# Mutating a nanobody against a TNase-like protein

The starting design is a 113-residue nanobody (VHH) that has no well-defined position on its target, a TNase-like domain-containing protein from Alphaproteobacteria. However plausible they look, all structures and binding effects here are computed, not measured.

Target, possibly one domain of the protein: MEGDVLTLVKRSSYFRLILRATPAVGAIALTAALHTPPARGADYSWPVTRVIDGDTVAVDASADFPLELSRLRVRLRGVDTPEKSRRALCAAERAASRAATAFTKQQIDNARQIVVRDPKWGAYGGRVIADLVLDGRSLSDALIEGGYGVRDRGRQTKKERTENRWKKWCSAAAK

Starting design: QVQLQESGGGLVQPGGSLRLSCAASGTIFSNSFMGWYRQAPGKERELVASIFGGGGTYYAESVEGRFTISRDNVKNTLYLQMNSLKPEDTAMYYCRDFGDDSWGQGTQVTVSS

Predicted complex (target, then binder):
Amino acid sequence: MEGDVLTLVKRSSYFRLILRATPAVGAIALTAALHTPPARGADYSWPVTRVIDGDTVAVDASADFPLELSRLRVRLRGVDTPEKSRRALCAAERAASRAATAFTKQQIDNARQIVVRDPKWGAYGGRVIADLVLDGRSLSDALIEGGYGVRDRGRQTKKERTENRWKKWCSAAAK
Amino acid sequence: QVQLQESGGGLVQPGGSLRLSCAASGTIFSNSFMGWYRQAPGKERELVASIFGGGGTYYAESVEGRFTISRDNVKNTLYLQMNSLKPEDTAMYYCRDFGDDSWGQGTQVTVSS
Repeated sequence: MEGDVLTLVKRSSYFRLILRATPAVGAIALTAALHTPPARGADYSWPVTRVIDGDTVAVDASADFPLELSRLRVRLRGVDTPEKSRRALCAAERAASRAATAFTKQQIDNARQIVVRDPKWGAYGGRVIADLVLDGRSLSDALIEGGYGVRDRGRQTKKERTENRWKKWCSAAAK
Repeated sequence: QVQLQESGGGLVQPGGSLRLSCAASGTIFSNSFMGWYRQAPGKERELVASIFGGGGTYYAESVEGRFTISRDNVKNTLYLQMNSLKPEDTAMYYCRDFGDDSWGQGTQVTVSS
């Protein structure tokens, strides 16, 4: 009885059918629909196809989007995991990034039910910001509680985010 | 809130071995990202080794091949096996839980040349 999957995606598909049937008015209706506030938080059962890093996964949203638009990246809401490669501030951060990626993969591989909750479109590139709920538990919270990420309140500047990563992964100061 | 207590430090000759223990109490231990740090006199504290819930590890270059981090999830205890000890390994050693950002009080390791 998971009826909560009838969200913006299904309205979008239905909306596109209406646009084909009403050519003169379709552009205006589409523009108005895009400015409509998102519906109340919705749950989706998009399979995870790849773990990209600790706070980012790829999903198959083809149940709710045409194939050309169905390959989405989900950025986990509320958590910032260590940066990898040249973006890492230190070797310890690079190692922690591999650990966070492995943790996310393990959590997803062990989950019986995976829910993408309340996705919001990110800035660009087929990316959404969402909660990933594994067997009823937030993956973002599990990452933070396990020490694999820091809480990200969503309003931090790039400088503040960099400082928080330095303090967590690279600084040796007590406290 | 995790409470951490280190033990197993002491005085040892170069080439010797020690095993440090860190008993953890409080919140869930088995999934926590944890590590060992050390601070030599007049130097900054540095990360020596870390371990995460899936068993993966990290080692600083200065200790790789000589030190082994491990954990016992039944006893909620983190270990650092230190082999082939050098005078440069002389430091106060600290256990850290990254989940709570908790630190132990430290245990002294002295490698006398």

Residues are numbered sequentially along each chain, not by an antibody scheme. Each design is made from the best design so far and compared with it.

## 1. D101M

The binder's D101, in CDR3, has no reliable contacts yet. Is the D101M variant expected to keep, gain or lose binding?

It is likely to lose binding. The nanobody still finds no definite position, so there are no contacts to explain why. The starting design stays.

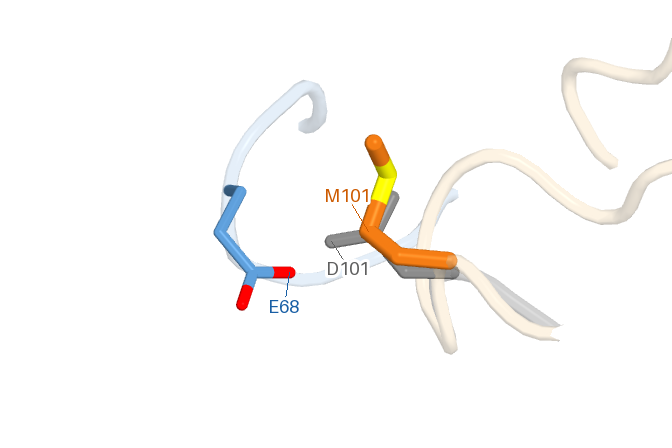
D101M near target E68, with the old binder laid onto the new pose, the old side chain gray, the new one orange and target residues blue. Here and below, any dashes link polar atoms that lie close in one sampled model; the description keeps to bonds found in a majority of the models.

## 2. F52M

The binder's F52, in CDR2, also has no known partners. Is F52M likely to hurt the interaction?

No, it should help greatly. The nanobody now settles in place, with M52 against target A99, A102 and F103 on a helix and Y148 in a loop. Flexible methionine may fit this nonpolar patch better than a rigid ring. F52M is carried forward.

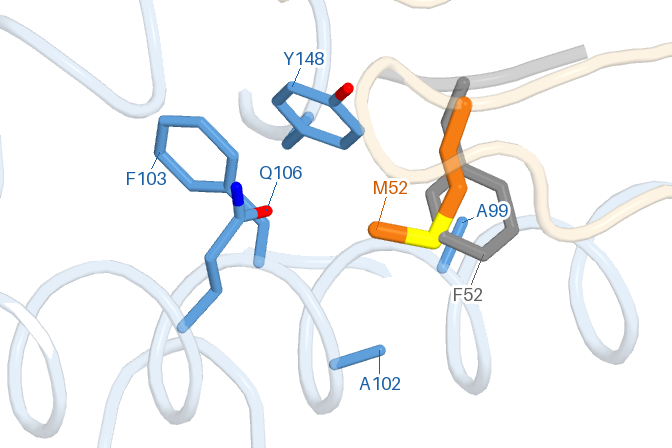
F52M with target A99, A102, F103, Q106 and Y148.

## 3. R96N

The binder's R96, in CDR3, hydrogen-bonds to the backbone of target K168, despite lying near that lysine's positive charge. In which direction does R96N push predicted binding?

Sharply downward, and the pose becomes uncertain. Asparagine removes the like charge but is probably too short to replace arginine's hydrogen bond. R96 stays.

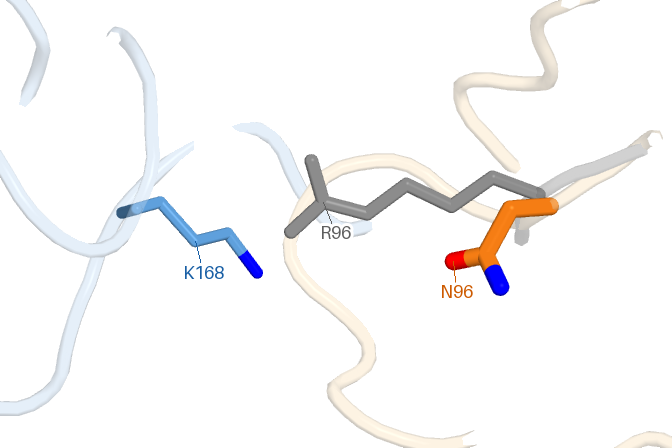
R96N near target K168, with the variant laid onto the earlier design's pose.

## 4. N31D

The binder's N31, in CDR1, has a backbone hydrogen bond to target Y148. Does N31D improve or worsen modelled binding?

It worsens it greatly, leaving no dependable pose. Aspartate is nearly the same shape as asparagine, so its negative charge is the likely problem. N31 stays.

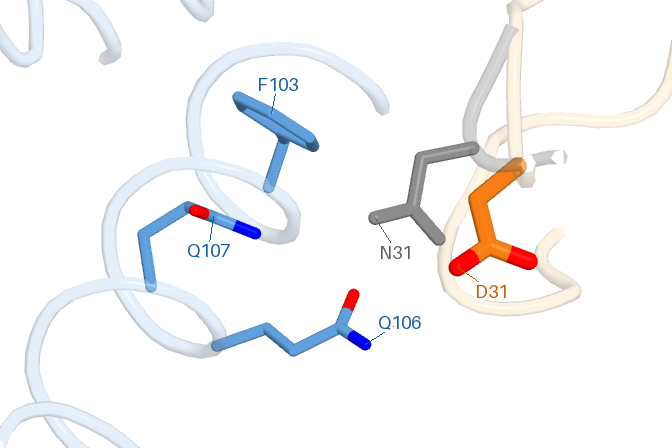
N31D near target F103, Q106 and Q107, with the variant laid onto the earlier design's pose.

## 5. F29M

The binder's F29, in CDR1, makes no lasting contact with the target. What happens to predicted binding when the binder carries F29M?

It deteriorates badly. M29 makes no lasting contact either, but the nanobody shifts on the target. The phenylalanine may support the shape of CDR1, though the contacts cannot establish this. F29 stays.

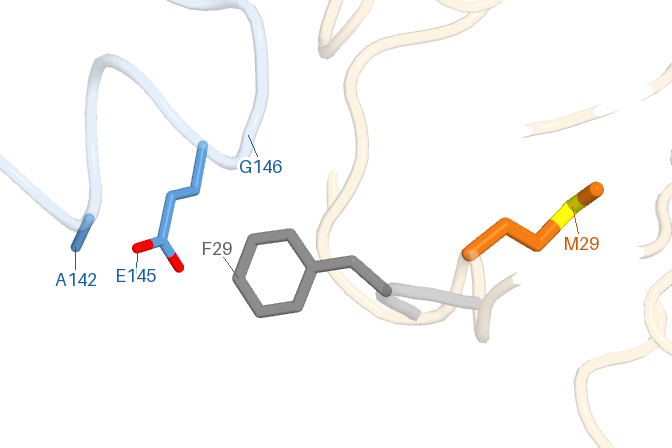
F29M with target A142, E145 and G146.

## 6. N31Y

The binder's N31 meets the target through its backbone hydrogen bond to Y148. Should we expect N31Y to keep, gain or lose binding?

It is likely to gain binding. Y31 retains that bond, rests against target F103 and G146, and adds a hydrogen bond to E145. The ring probably helps by covering surface that asparagine leaves open. N31Y joins F52M in the best design so far.

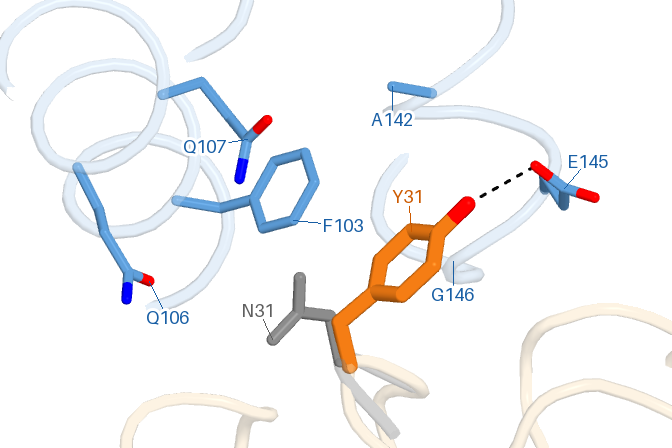
N31Y with target F103, Q106, Q107, A142, E145 and G146.

## 7. M52F

The binder's M52 lies against target A99, A102, F103 and Y148. With Y31 now present, is the reversal M52F likely to hurt the interaction?

Yes, it likely hurts it. The nanobody keeps a pose, and F52 reaches target A99, A102 and Y148, but it misses F103. This supports the idea that a flexible chain fills the patch more completely. M52 stays.

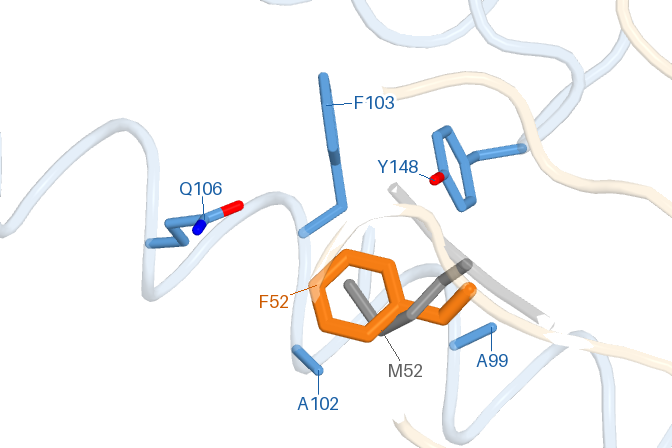
M52F with target A99, A102, F103, Q106 and Y148.

## 8. G99R

The binder's G99, in CDR3, only grazes target I144, E145, G146 and G147. Which way does G99R move predicted binding?

Downward. R99 presses against target E145 and G146 without forming a salt bridge. Meanwhile, binder Y31 loses its hydrogen bond to E145, and binder F98 loses its packing against target K168. The long side chain seems to disturb neighboring contacts, so G99 stays.

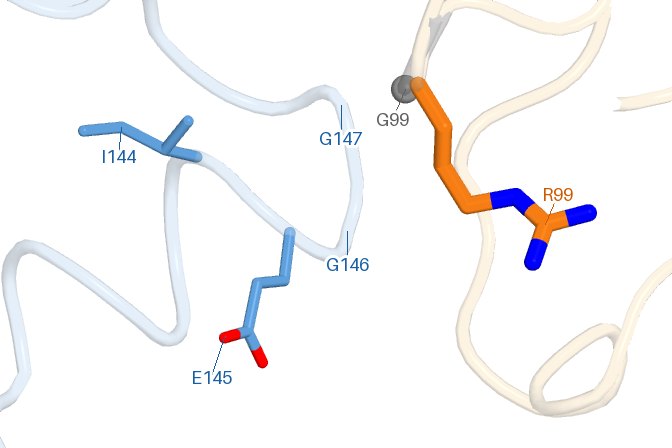
G99R with target I144, E145, G146 and G147.

## 9. S32A

The binder's S32, in CDR1, brushes target G146 and Y148. Is S32A predicted to improve or worsen binding?

Neither; it looks neutral. A32 brushes the same residues, suggesting that the serine hydroxyl adds little. Binder Y31 loses its hydrogen bond to target E145 at no clear cost, so that bond may be dispensable. With no clear gain, S32 stays.

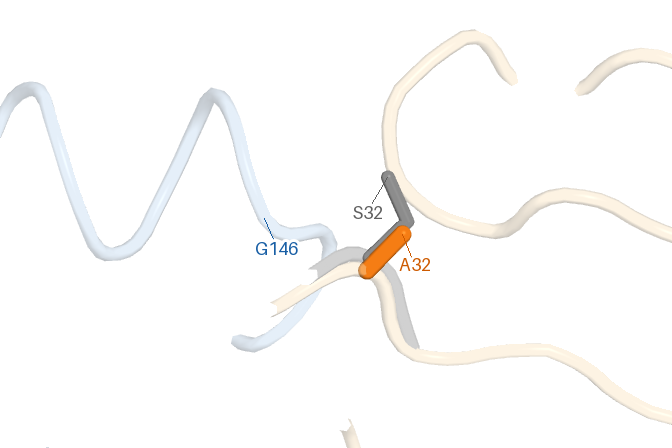
S32A with target G146.

## 10. R96T

The binder's R96 bonds to the backbone of target K168, close to its like charge. What is expected to happen to binding with R96T?

It probably deteriorates severely, and the nanobody no longer has a clear position. Like asparagine, short, branched threonine presumably cannot reach the target backbone. R96 stays.

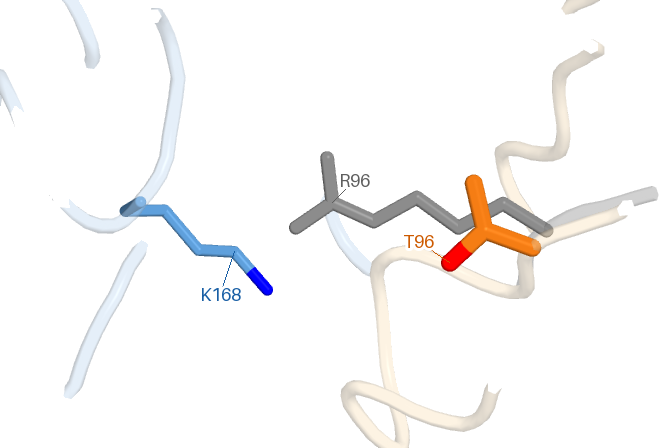
R96T near target K168, with the variant laid onto the earlier design's pose.

## 11. R96Y

The binder's R96 still has its hydrogen bond to the backbone of target K168. Is the R96Y variant expected to keep, gain or lose binding?

It is likely to lose binding, though less than with threonine. Y96 only skims K168, and binder D101 stops packing against that lysine, while binder F33 gains contact with target G147. Tyrosine's bulk may help preserve the pose, but it does not replace the hydrogen bond. R96 stays.

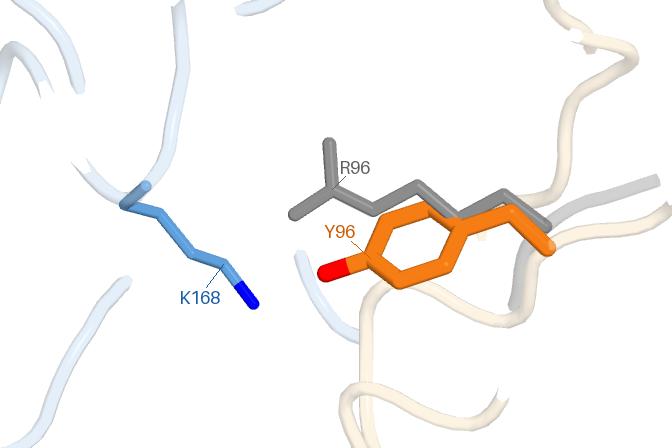
R96Y with target K168.

## 12. D101W

In the current pose, the binder's D101 lies against target K168 and forms a salt bridge with it. Is D101W likely to hurt the interaction?

Yes, the predicted damage is large. W101 touches target K168 and K175, and binder F33 picks up target G147, but the salt bridge is gone. Extra packing apparently cannot replace the negative charge, which may also offset the closeness of binder R96 to K168. D101 stays.

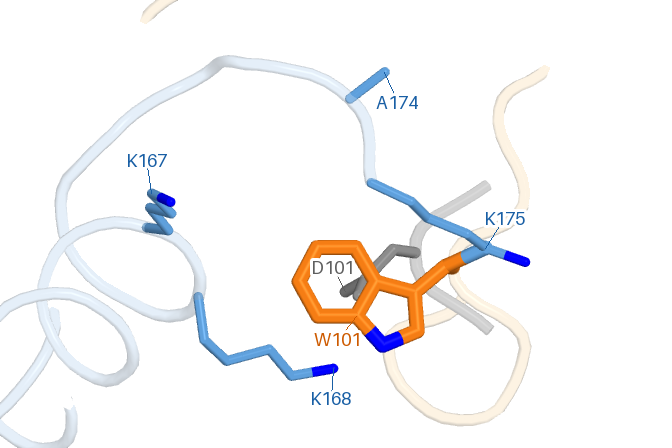
D101W with target K167, K168, A174 and K175.

## 13. F98L

The binder's F98, in CDR3, nestles against target G147, K168 and W169 and has a backbone hydrogen bond to K168. In which direction does F98L push modelled binding?

Downward. L98 keeps all those partners, and binder F33 adds contact with target G147, so the contacts do not explain the loss. A broad aromatic ring may simply fit better beside W169. F98 stays.

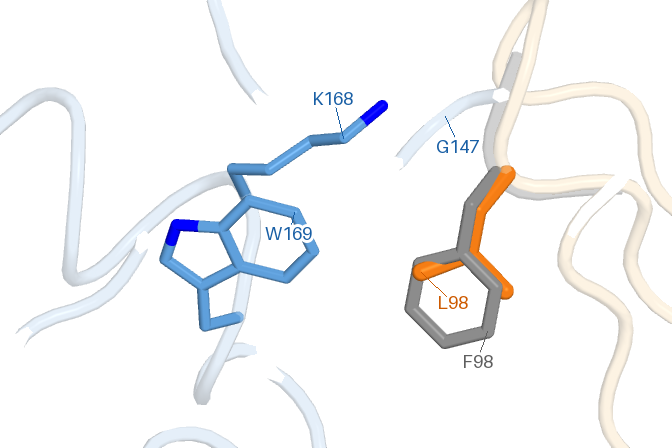
F98L with target G147, K168 and W169.

## 14. S32Y

The binder's S32 makes only light contact with target G146 and Y148. Does S32Y improve or worsen predicted binding?

It worsens it greatly, even though Y32 lies against target E145 and G146. Since alanine is tolerated, the likely trouble is too much bulk in a tight space. S32 stays.

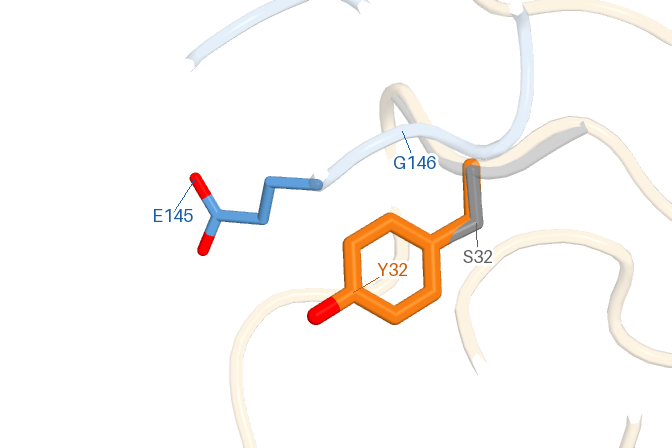
S32Y with target E145 and G146.

## 15. F33Y

The binder's F33, in CDR1, sits against target A96, A99, Y148 and W169, and its backbone hydrogen-bonds to the backbone of G146. What happens to predicted binding when the binder carries F33Y?

It improves. Y33 keeps the same contacts and shows no new hydrogen bond, so the cause is unclear. The added hydroxyl may subtly improve the ring's fit. F33Y is carried forward.

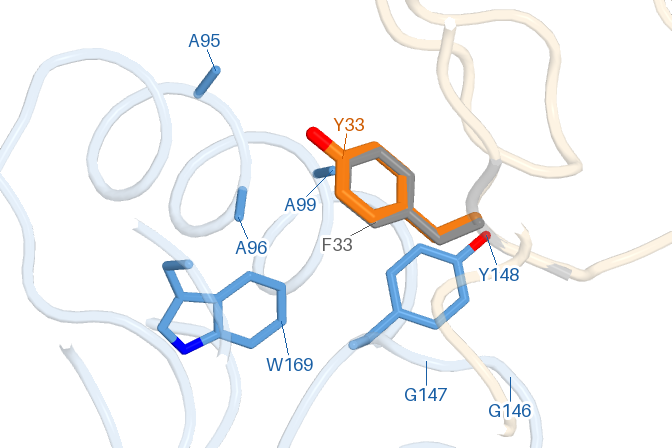
F33Y with target A95, A96, A99, G146, G147, Y148 and W169.

## The resulting design

The best design overall carries N31Y+F33Y+F52M. It has a confidently modelled interface and is predicted to bind far better than the starting design.

Final sequence: QVQLQESGGGLVQPGGSLRLSCAASGTIFSYSYMGWYRQAPGKERELVASIMGGGGTYYAESVEGRFTISRDNVKNTLYLQMNSLKPEDTAMYYCRDFGDDSWGQGTQVTVSS

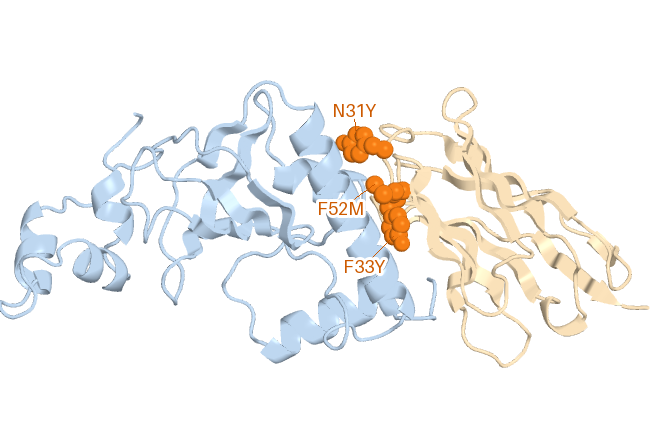
The whole final complex, with the target pale blue, the binder pale orange and the side chains that differ from the start as orange spheres.

## What this target wants

The predictions favor uncharged side chains over the target's alanine-rich helix and neighboring Y148. On the binder, that means flexible methionine at 52 and tyrosines at 31 and 33. Y31 packs against target F103 and G146, and its hydrogen bond to E145 is absent from the final model. Backbone hydrogen bonds link binder Y31 and G53 to target Y148, and binder Y33 to target G146.

Around target K168, the predictions favor three binder residues: arginine at 96 to reach the backbone, an aromatic ring at 98 that also meets target W169, and aspartate at 101 for the salt bridge. Further contacts, untested by mutation, join binder L47 and Y58 to target A92 and A95, respectively, binder R45 to target A172 and A174, and binder W103 to A174.

The predictions argue against bulk at binder positions 32 and 99, negative charge at 31, and giving up R96 or D101. They also favor keeping binder F29, although it has no lasting target contact. Touching more of the target is not enough, since added packing can come at the cost of a salt bridge or a neighbor's fit.